Side-chain replacements in a minibinder against an FeoC domain-containing protein

The target was the transcriptional regulator HTH-type FeoC domain-containing protein from Pseudomonadota.

Target sequence: MILSRVSAYLKQHRQASLLDMSIGLDTDAEALRGMLDVLQRKGRVHKLPSGTACGGGCNKCSSDTIELYAWAGPA

Starting binder sequence: NPLTPEERIIDEALKKKFMKMVVILIKDLMKGYSKEEFEELFNILKKVIENGRIEQAMEVAAELIMEFFDMSEEEYEKAAEKGMKKAN

Here is the predicted structure of the unmutated complex.
Amino acid sequence: MILSRVSAYLKQHRQASLLDMSIGLDTDAEALRGMLDVLQRKGRVHKLPSGTACGGGCNKCSSDTIELYAWAGPA
Amino acid sequence: NPLTPEERIIDEALKKKFMKMVVILIKDLMKGYSKEEFEELFNILKKVIENGRIEQAMEVAAELIMEFFDMSEEEYEKAAEKGMKKAN
């Protein structure tokens, strides 16, 4: 059920950081990274390039350390 | 509460059995995939299995395998049953 919750979270939010998802889904970031890697391989999400604009303020976002994901699956 | 030493030993033993079944299962499913793709999926599953309690780890691993290979629950259950028999 967790994989469907990850998908729903990103589908709803359109874009979220790994940290945001870890907090919102109460799930370990390493496990989430693995799940997102599978979803990206299947074309359901995209990991955004480093330096993609972060909507949460620049102080919280280091462009090199923030892992951002966007929904890329069906609407 | 953290697991007692005895509970930790049991949890680790169950994780080892499940990981053995998973390896057998994905080897069969990974026919036609590259070695790099196999290693990537294996490492993801290993981290998932090691970082949770066995019950949650089994559920998450099943969902990842089904998503990766586009399997139905019925297809996964059949493959998992076969892998469990071979792991014994």

All structures and binding outcomes described here were predicted by computation, and none was measured experimentally.

Trial 1 made the replacement I44A in helix 2 of the binder, which was predicted to improve binding greatly. Both side chains lay against target Gly34, but with alanine in place, binder Lys47 also settled against target Glu30, Arg33 and Gly34. Glycine leaves a helix backbone exposed, and a small residue opposite it probably allowed a closer approach. This variant became the working design.

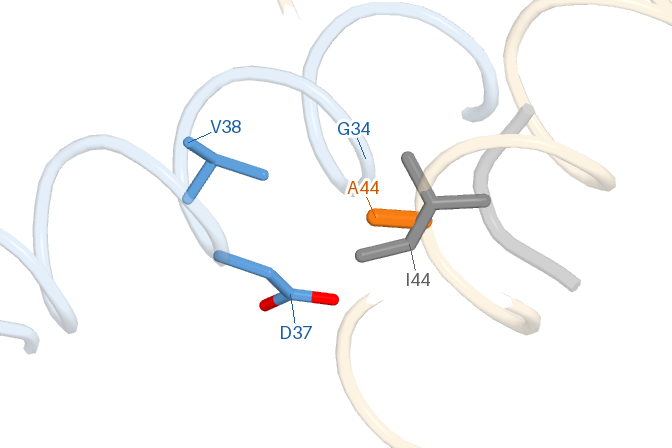
I44A beside target Gly34, Asp37 and Val38, with the old side chain in gray, the new one in orange and target residues in blue. These views use one predicted model apiece and draw its polar contacts as dashes; the discussion ignores those that don't recur across predictions.

In trial 2, E63N in helix 3 was predicted to be severely damaging. Glutamate had touched target Met1 and Leu3 and formed hydrogen bonds to the backbone of target Ile2 and Leu3. The shorter asparagine reached only Met1, and the lost interactions may have mattered in this version of the binder. Glu63 was retained.

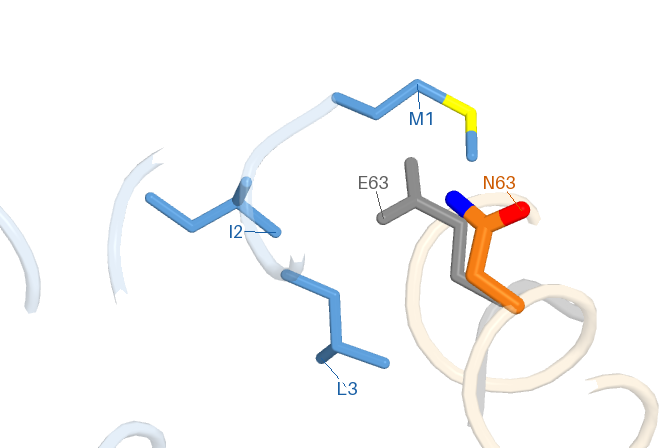
E63N beside target Met1, Ile2 and Leu3.

Trial 3 combined I24V+V60T+E67L, and the variant was predicted to bind better. In helix 3, Glu67 had touched target Val38 and formed a salt bridge with target Arg44, whereas leucine rested against target Leu3, Val38, Leu39 and Lys42. Thr60 kept valine's contacts with target Ile2 and Met35, and position 24 in helix 1 had no lasting contact. Covering a largely hydrophobic patch plausibly helped, although no replacement was tested alone. All three entered the working design.

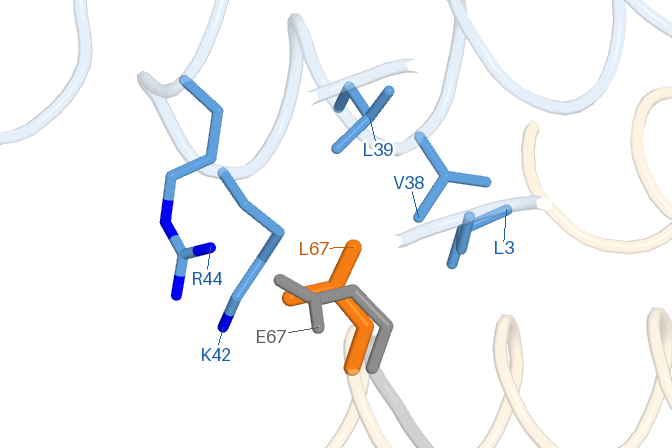
E67L among target Leu3, Val38, Leu39, Lys42 and Arg44.

E63M, in trial 4, was predicted to be tolerated, with no clear gain, and was not kept. Methionine lay against target Met1 and Leu3 just as glutamate did. Glu63 showed no backbone hydrogen bonds in the working design at this stage, so there may have been little to lose.

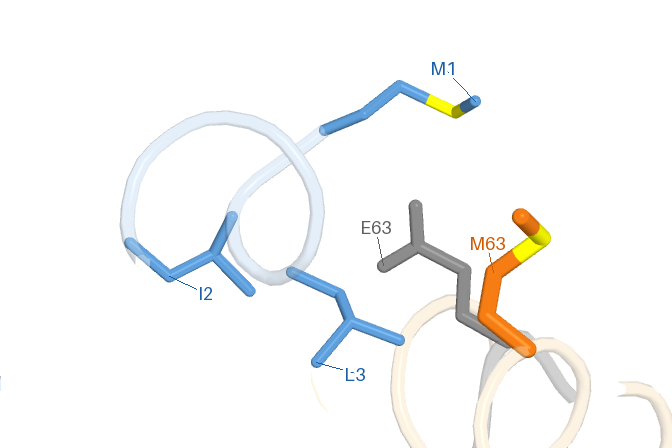
E63M near target Met1, Ile2 and Leu3.

Trial 5 introduced L67Y, which was predicted to leave binding about the same. Tyrosine covered the same target residues as leucine, suggesting room for a ring. However, binder Phe68 lost contact with target Val38, and binder Asp70 lost its salt bridge to target Lys42. Leucine stayed.

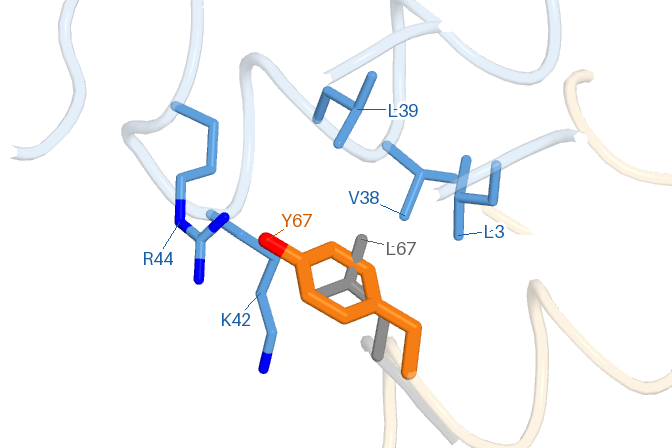
L67Y with target Leu3, Val38, Leu39, Lys42 and Arg44.

In trial 6, N51H in helix 2 was predicted to be neutral. Histidine met target Asp28, Glu30 and Ala31 as asparagine had, so either polar side chain appeared to suit this acidic stretch. The working design was unchanged.

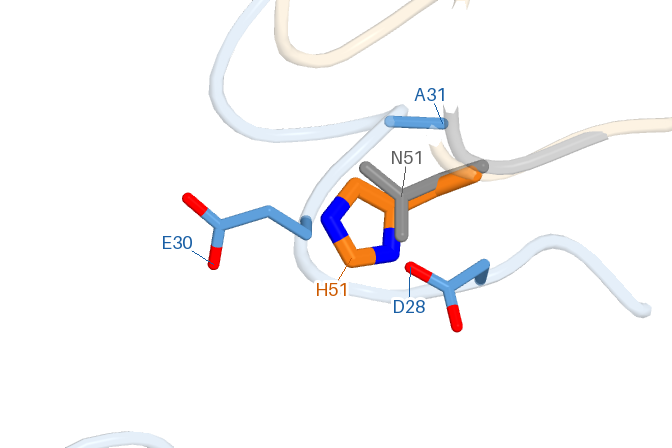
N51H beside target Asp28, Glu30 and Ala31.

Trial 7 tested K47Q in helix 2, which was predicted to impair binding. Lysine had extended along target Glu30, Arg33 and Gly34 and formed a salt bridge with target Asp37. Glutamine kept only the Glu30 contact, and binder Asn51 no longer touched target Glu30 or Ala31. Both the reach and the charge of lysine probably contributed, and it was retained.

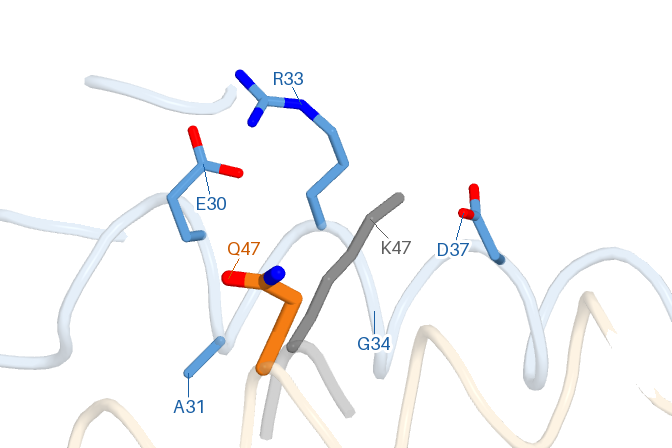
K47Q with target Glu30, Ala31, Arg33, Gly34 and Asp37.

The variant in trial 8, A44S+K47Q+E59D, was predicted to bind worse and was set aside. Ser44 remained against target Gly34, while Gln47 exchanged lysine's contacts for a hydrogen bond to that glycine's backbone. In helix 3, Asp59 lost glutamate's glancing contact with target Met1, and Leu67 left target Val38. K47Q had been unfavorable alone, so the effects of the other replacements remained unresolved.

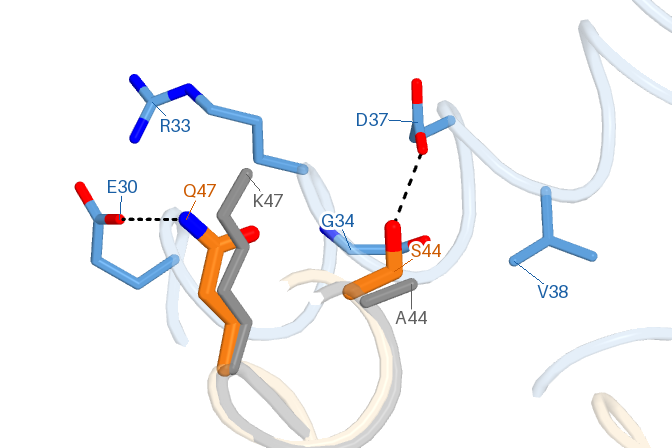
K47Q and A44S near target Glu30, Arg33, Gly34, Asp37 and Val38.

In trial 9, E37Y in helix 2 was predicted to impair binding severely. Tyrosine still lay against target Arg41 but could not reproduce glutamate's salt bridge, which suggested that charge pairing mattered more here than contact alone. Binder Glu37 was kept.

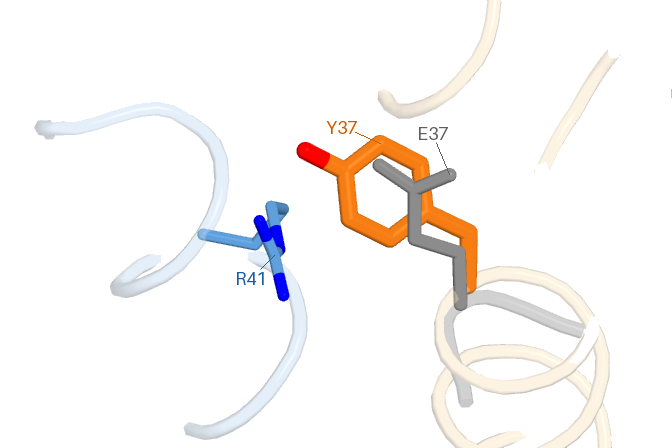
E37Y beside target Arg41.

L67Q, in trial 10, was predicted to be damaging and was not adopted. Gln67 touched target Leu3 and made a backbone hydrogen bond to target Lys42, but gave up packing against target Val38, Leu39 and Lys42. Binder Leu64 also lost target Met35. Taken with the tyrosine variant, this pointed to a preference for nonpolar surface at position 67.

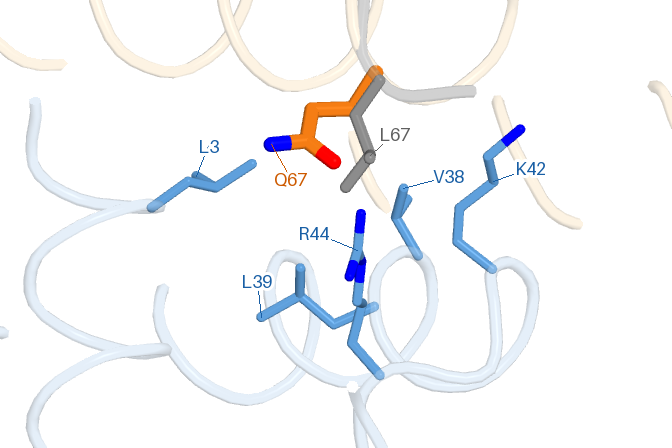
L67Q among target Leu3, Val38, Leu39, Lys42 and Arg44.

Trial 11 made E63G, which was predicted to be tolerated without benefit and was not carried forward. Glycine lost target Met1 and only grazed target Leu3, so the side chain appeared dispensable in this working design. Lost contacts alone therefore did not explain the large penalty for asparagine, which had been tested before the trial 3 replacements.

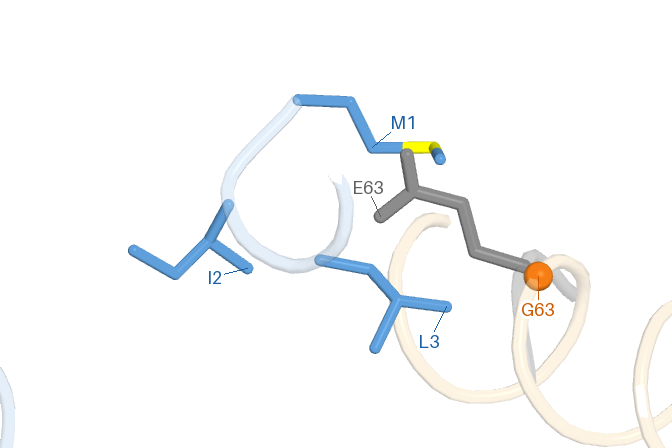
E63G near target Met1, Ile2 and Leu3.

In trial 12, E81K in helix 4 was predicted to make little difference. Neither residue had a persistent contact with the target, consistent with a harmless charge reversal. Glutamate remained.

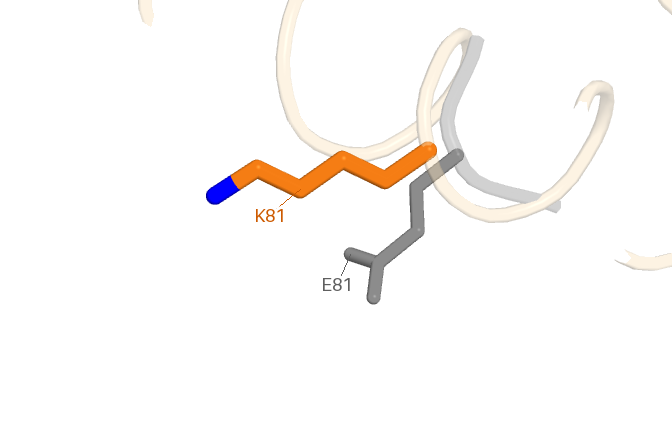
E81K, with no target residue close enough to be drawn.

Trial 13 placed G52M in the loop after helix 2, and this was predicted to be advantageous. Glycine had made no stable contact, whereas methionine reached target Ile2, Ala31 and Met35. Its flexible, nonpolar side chain probably covered enough hydrophobic surface to outweigh the loss of contact between binder Thr60 and target Ile2. Met52 joined the working design.

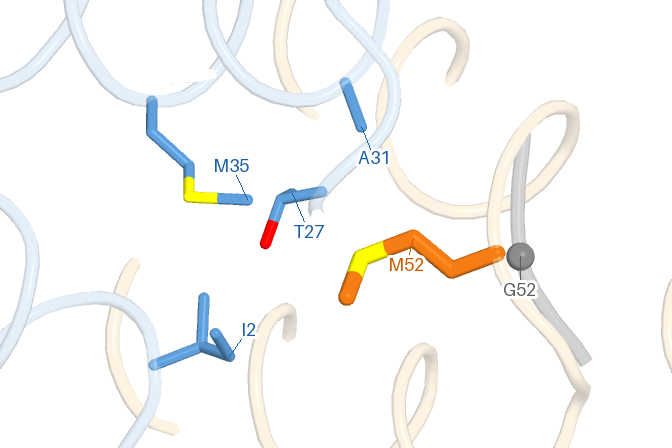
G52M with target Ile2, Thr27, Ala31 and Met35.

With E59D+L67I+D70E, the variant in trial 14 was predicted to bind worse. Asp59 lost target Met1, Ile67 met target Lys42 and Arg44 where leucine had met Val38 and Lys42, and Glu70 preserved the loop's salt bridge to target Lys42. Binder Lys47, Val48 and Met52 also parted from target Arg33, Met35 and Ile2, respectively. The penalty could not be assigned to one replacement, and none was kept.

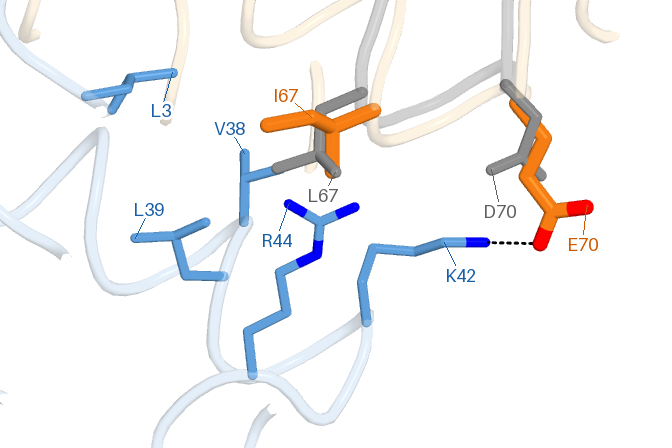
L67I and D70E near target Leu3, Val38, Leu39, Lys42 and Arg44.

In trial 15, E40Q in helix 2 was predicted to be neutral and was not retained. A salt bridge with target Arg41 gave way to a hydrogen bond and packing with the same residue, and binder Leu67 gained contact with target Leu39. Charge thus seemed less important at binder position 40 than at 37.

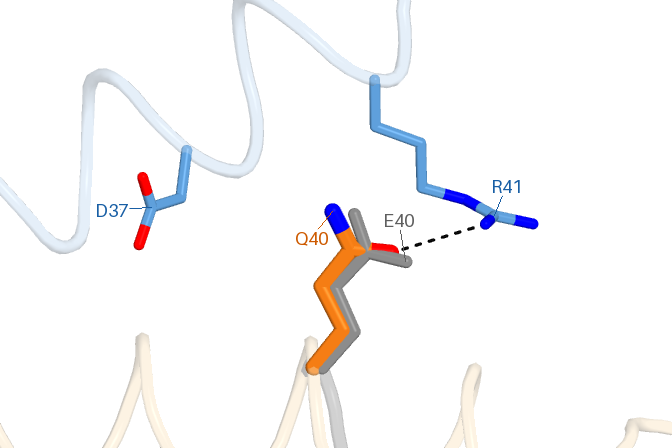
E40Q beside target Asp37 and Arg41.

Trial 16 introduced A44T, which was predicted to be highly damaging. Threonine kept the contact with target Gly34, hydrogen-bonded to its backbone and reached target Val38, and binder Thr60 and Leu67 also gained contacts. However, binder Lys47 lost target Arg33 and Gly34 and its salt bridge to target Asp37. Threonine, like isoleucine, branches close to the backbone, and that bulk probably hindered a close fit. Alanine stayed.

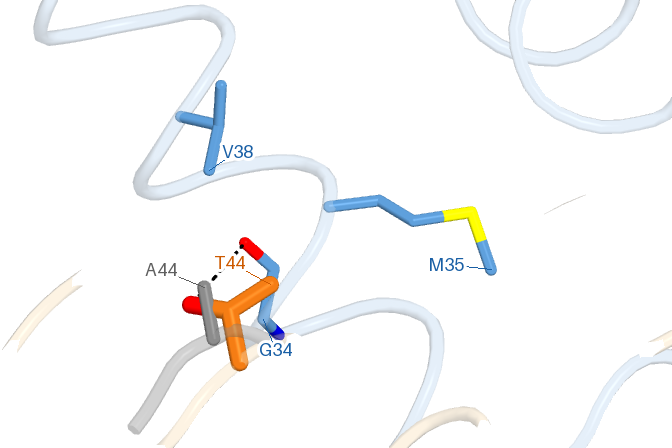
A44T with target Gly34, Met35 and Val38.

E40W, in trial 17, was predicted to leave binding essentially unchanged and was not adopted. Tryptophan traded the salt bridge for packing across target Asp37, Val38 and Arg41. Binder Val48 shifted from target Met35 to Gly34, which binder Ala44 no longer touched, and binder Thr60 took over from Met52 against target Ile2. These gains and losses may have cancelled.

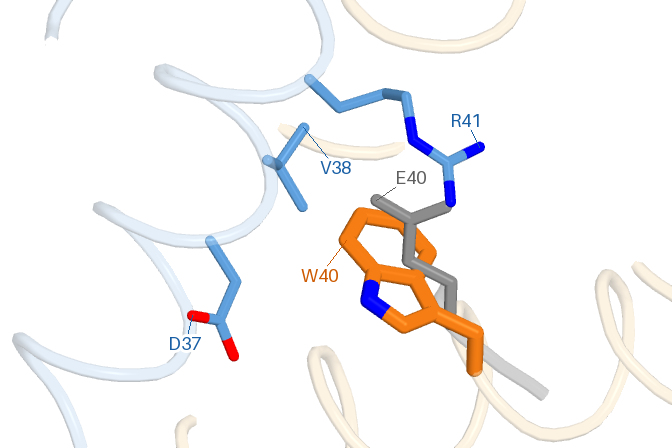
E40W beside target Asp37, Val38 and Arg41.

Trial 18 combined V48F+N51K+L64I, a set predicted to impair binding. In helix 2, Phe48 kept target Met35 and added Ala31, while Lys51 lost target Glu30. In helix 3, Ile64 preserved leucine's contacts with target Leu3, Met35 and Val38. Binder Met52 lost its whole patch, possibly because phenylalanine competed for that surface, although the replacements were not tested separately. The set was discarded.

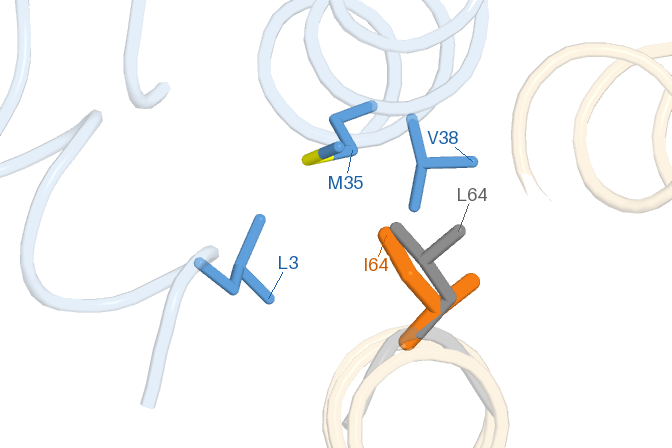
L64I among target Leu3, Met35 and Val38.

In trial 19, V24I restored the starting residue and was predicted to be neutral. Neither side chain engaged the target steadily, although binder Leu67 gained contact with target Leu39. This suggested that position 24 had contributed little in trial 3. Valine was left in place.

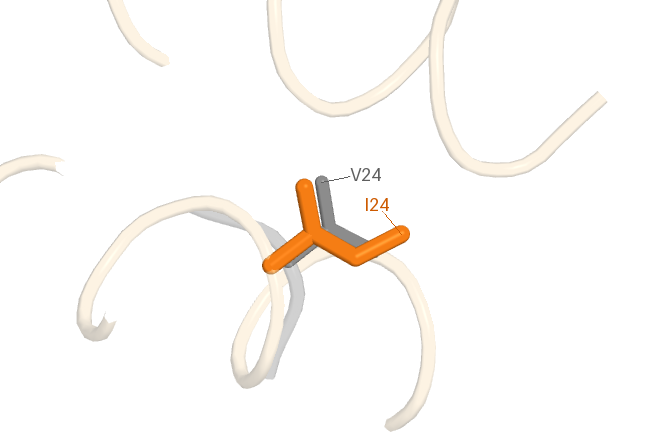
V24I, with no target residue near enough to be shown.

The best design overall was the working design from trial 13, carrying I24V+I44A+G52M+V60T+E67L. It was predicted to bind far better than the starting binder, and its interface was modelled with confidence.

Final binder sequence: NPLTPEERIIDEALKKKFMKMVVVLIKDLMKGYSKEEFEELFNALKKVIENMRIEQAMETAAELIMLFFDMSEEEYEKAAEKGMKKAN

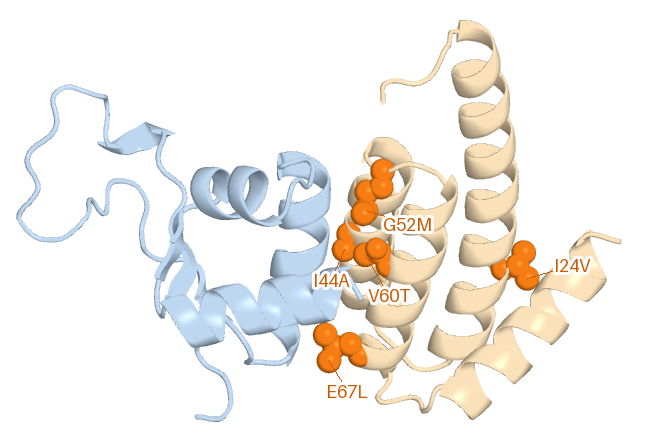
The whole final complex, with the target in pale blue, the binder in pale orange and side chains that differ from the start as orange spheres.

Overall, the predictions favored a close helical fit and hydrophobic packing bordered by charge pairs. On binder helix 2, they favored alanine at 44 opposite target Gly34, lysine at 47 for target Asp37, and glutamate at 37 for target Arg41. They also favored methionine at 52 over target Ile2, Ala31 and Met35, and leucine or tyrosine at 67 near target Val38 and Lys42. Binder Val48, Leu64 and Phe68 added hydrophobic contacts and Asp70 paired with target Lys42, although none was varied alone. Binder positions 24, 40, 51 and 81 accepted the single replacements tried, while 63 accepted methionine and glycine but, in an earlier background, not asparagine. The predictions argued against branched side chains at 44, loss of charge at 37 or 47, glutamine at 67 and, more tentatively, bulky neighbors that displace binder Met52.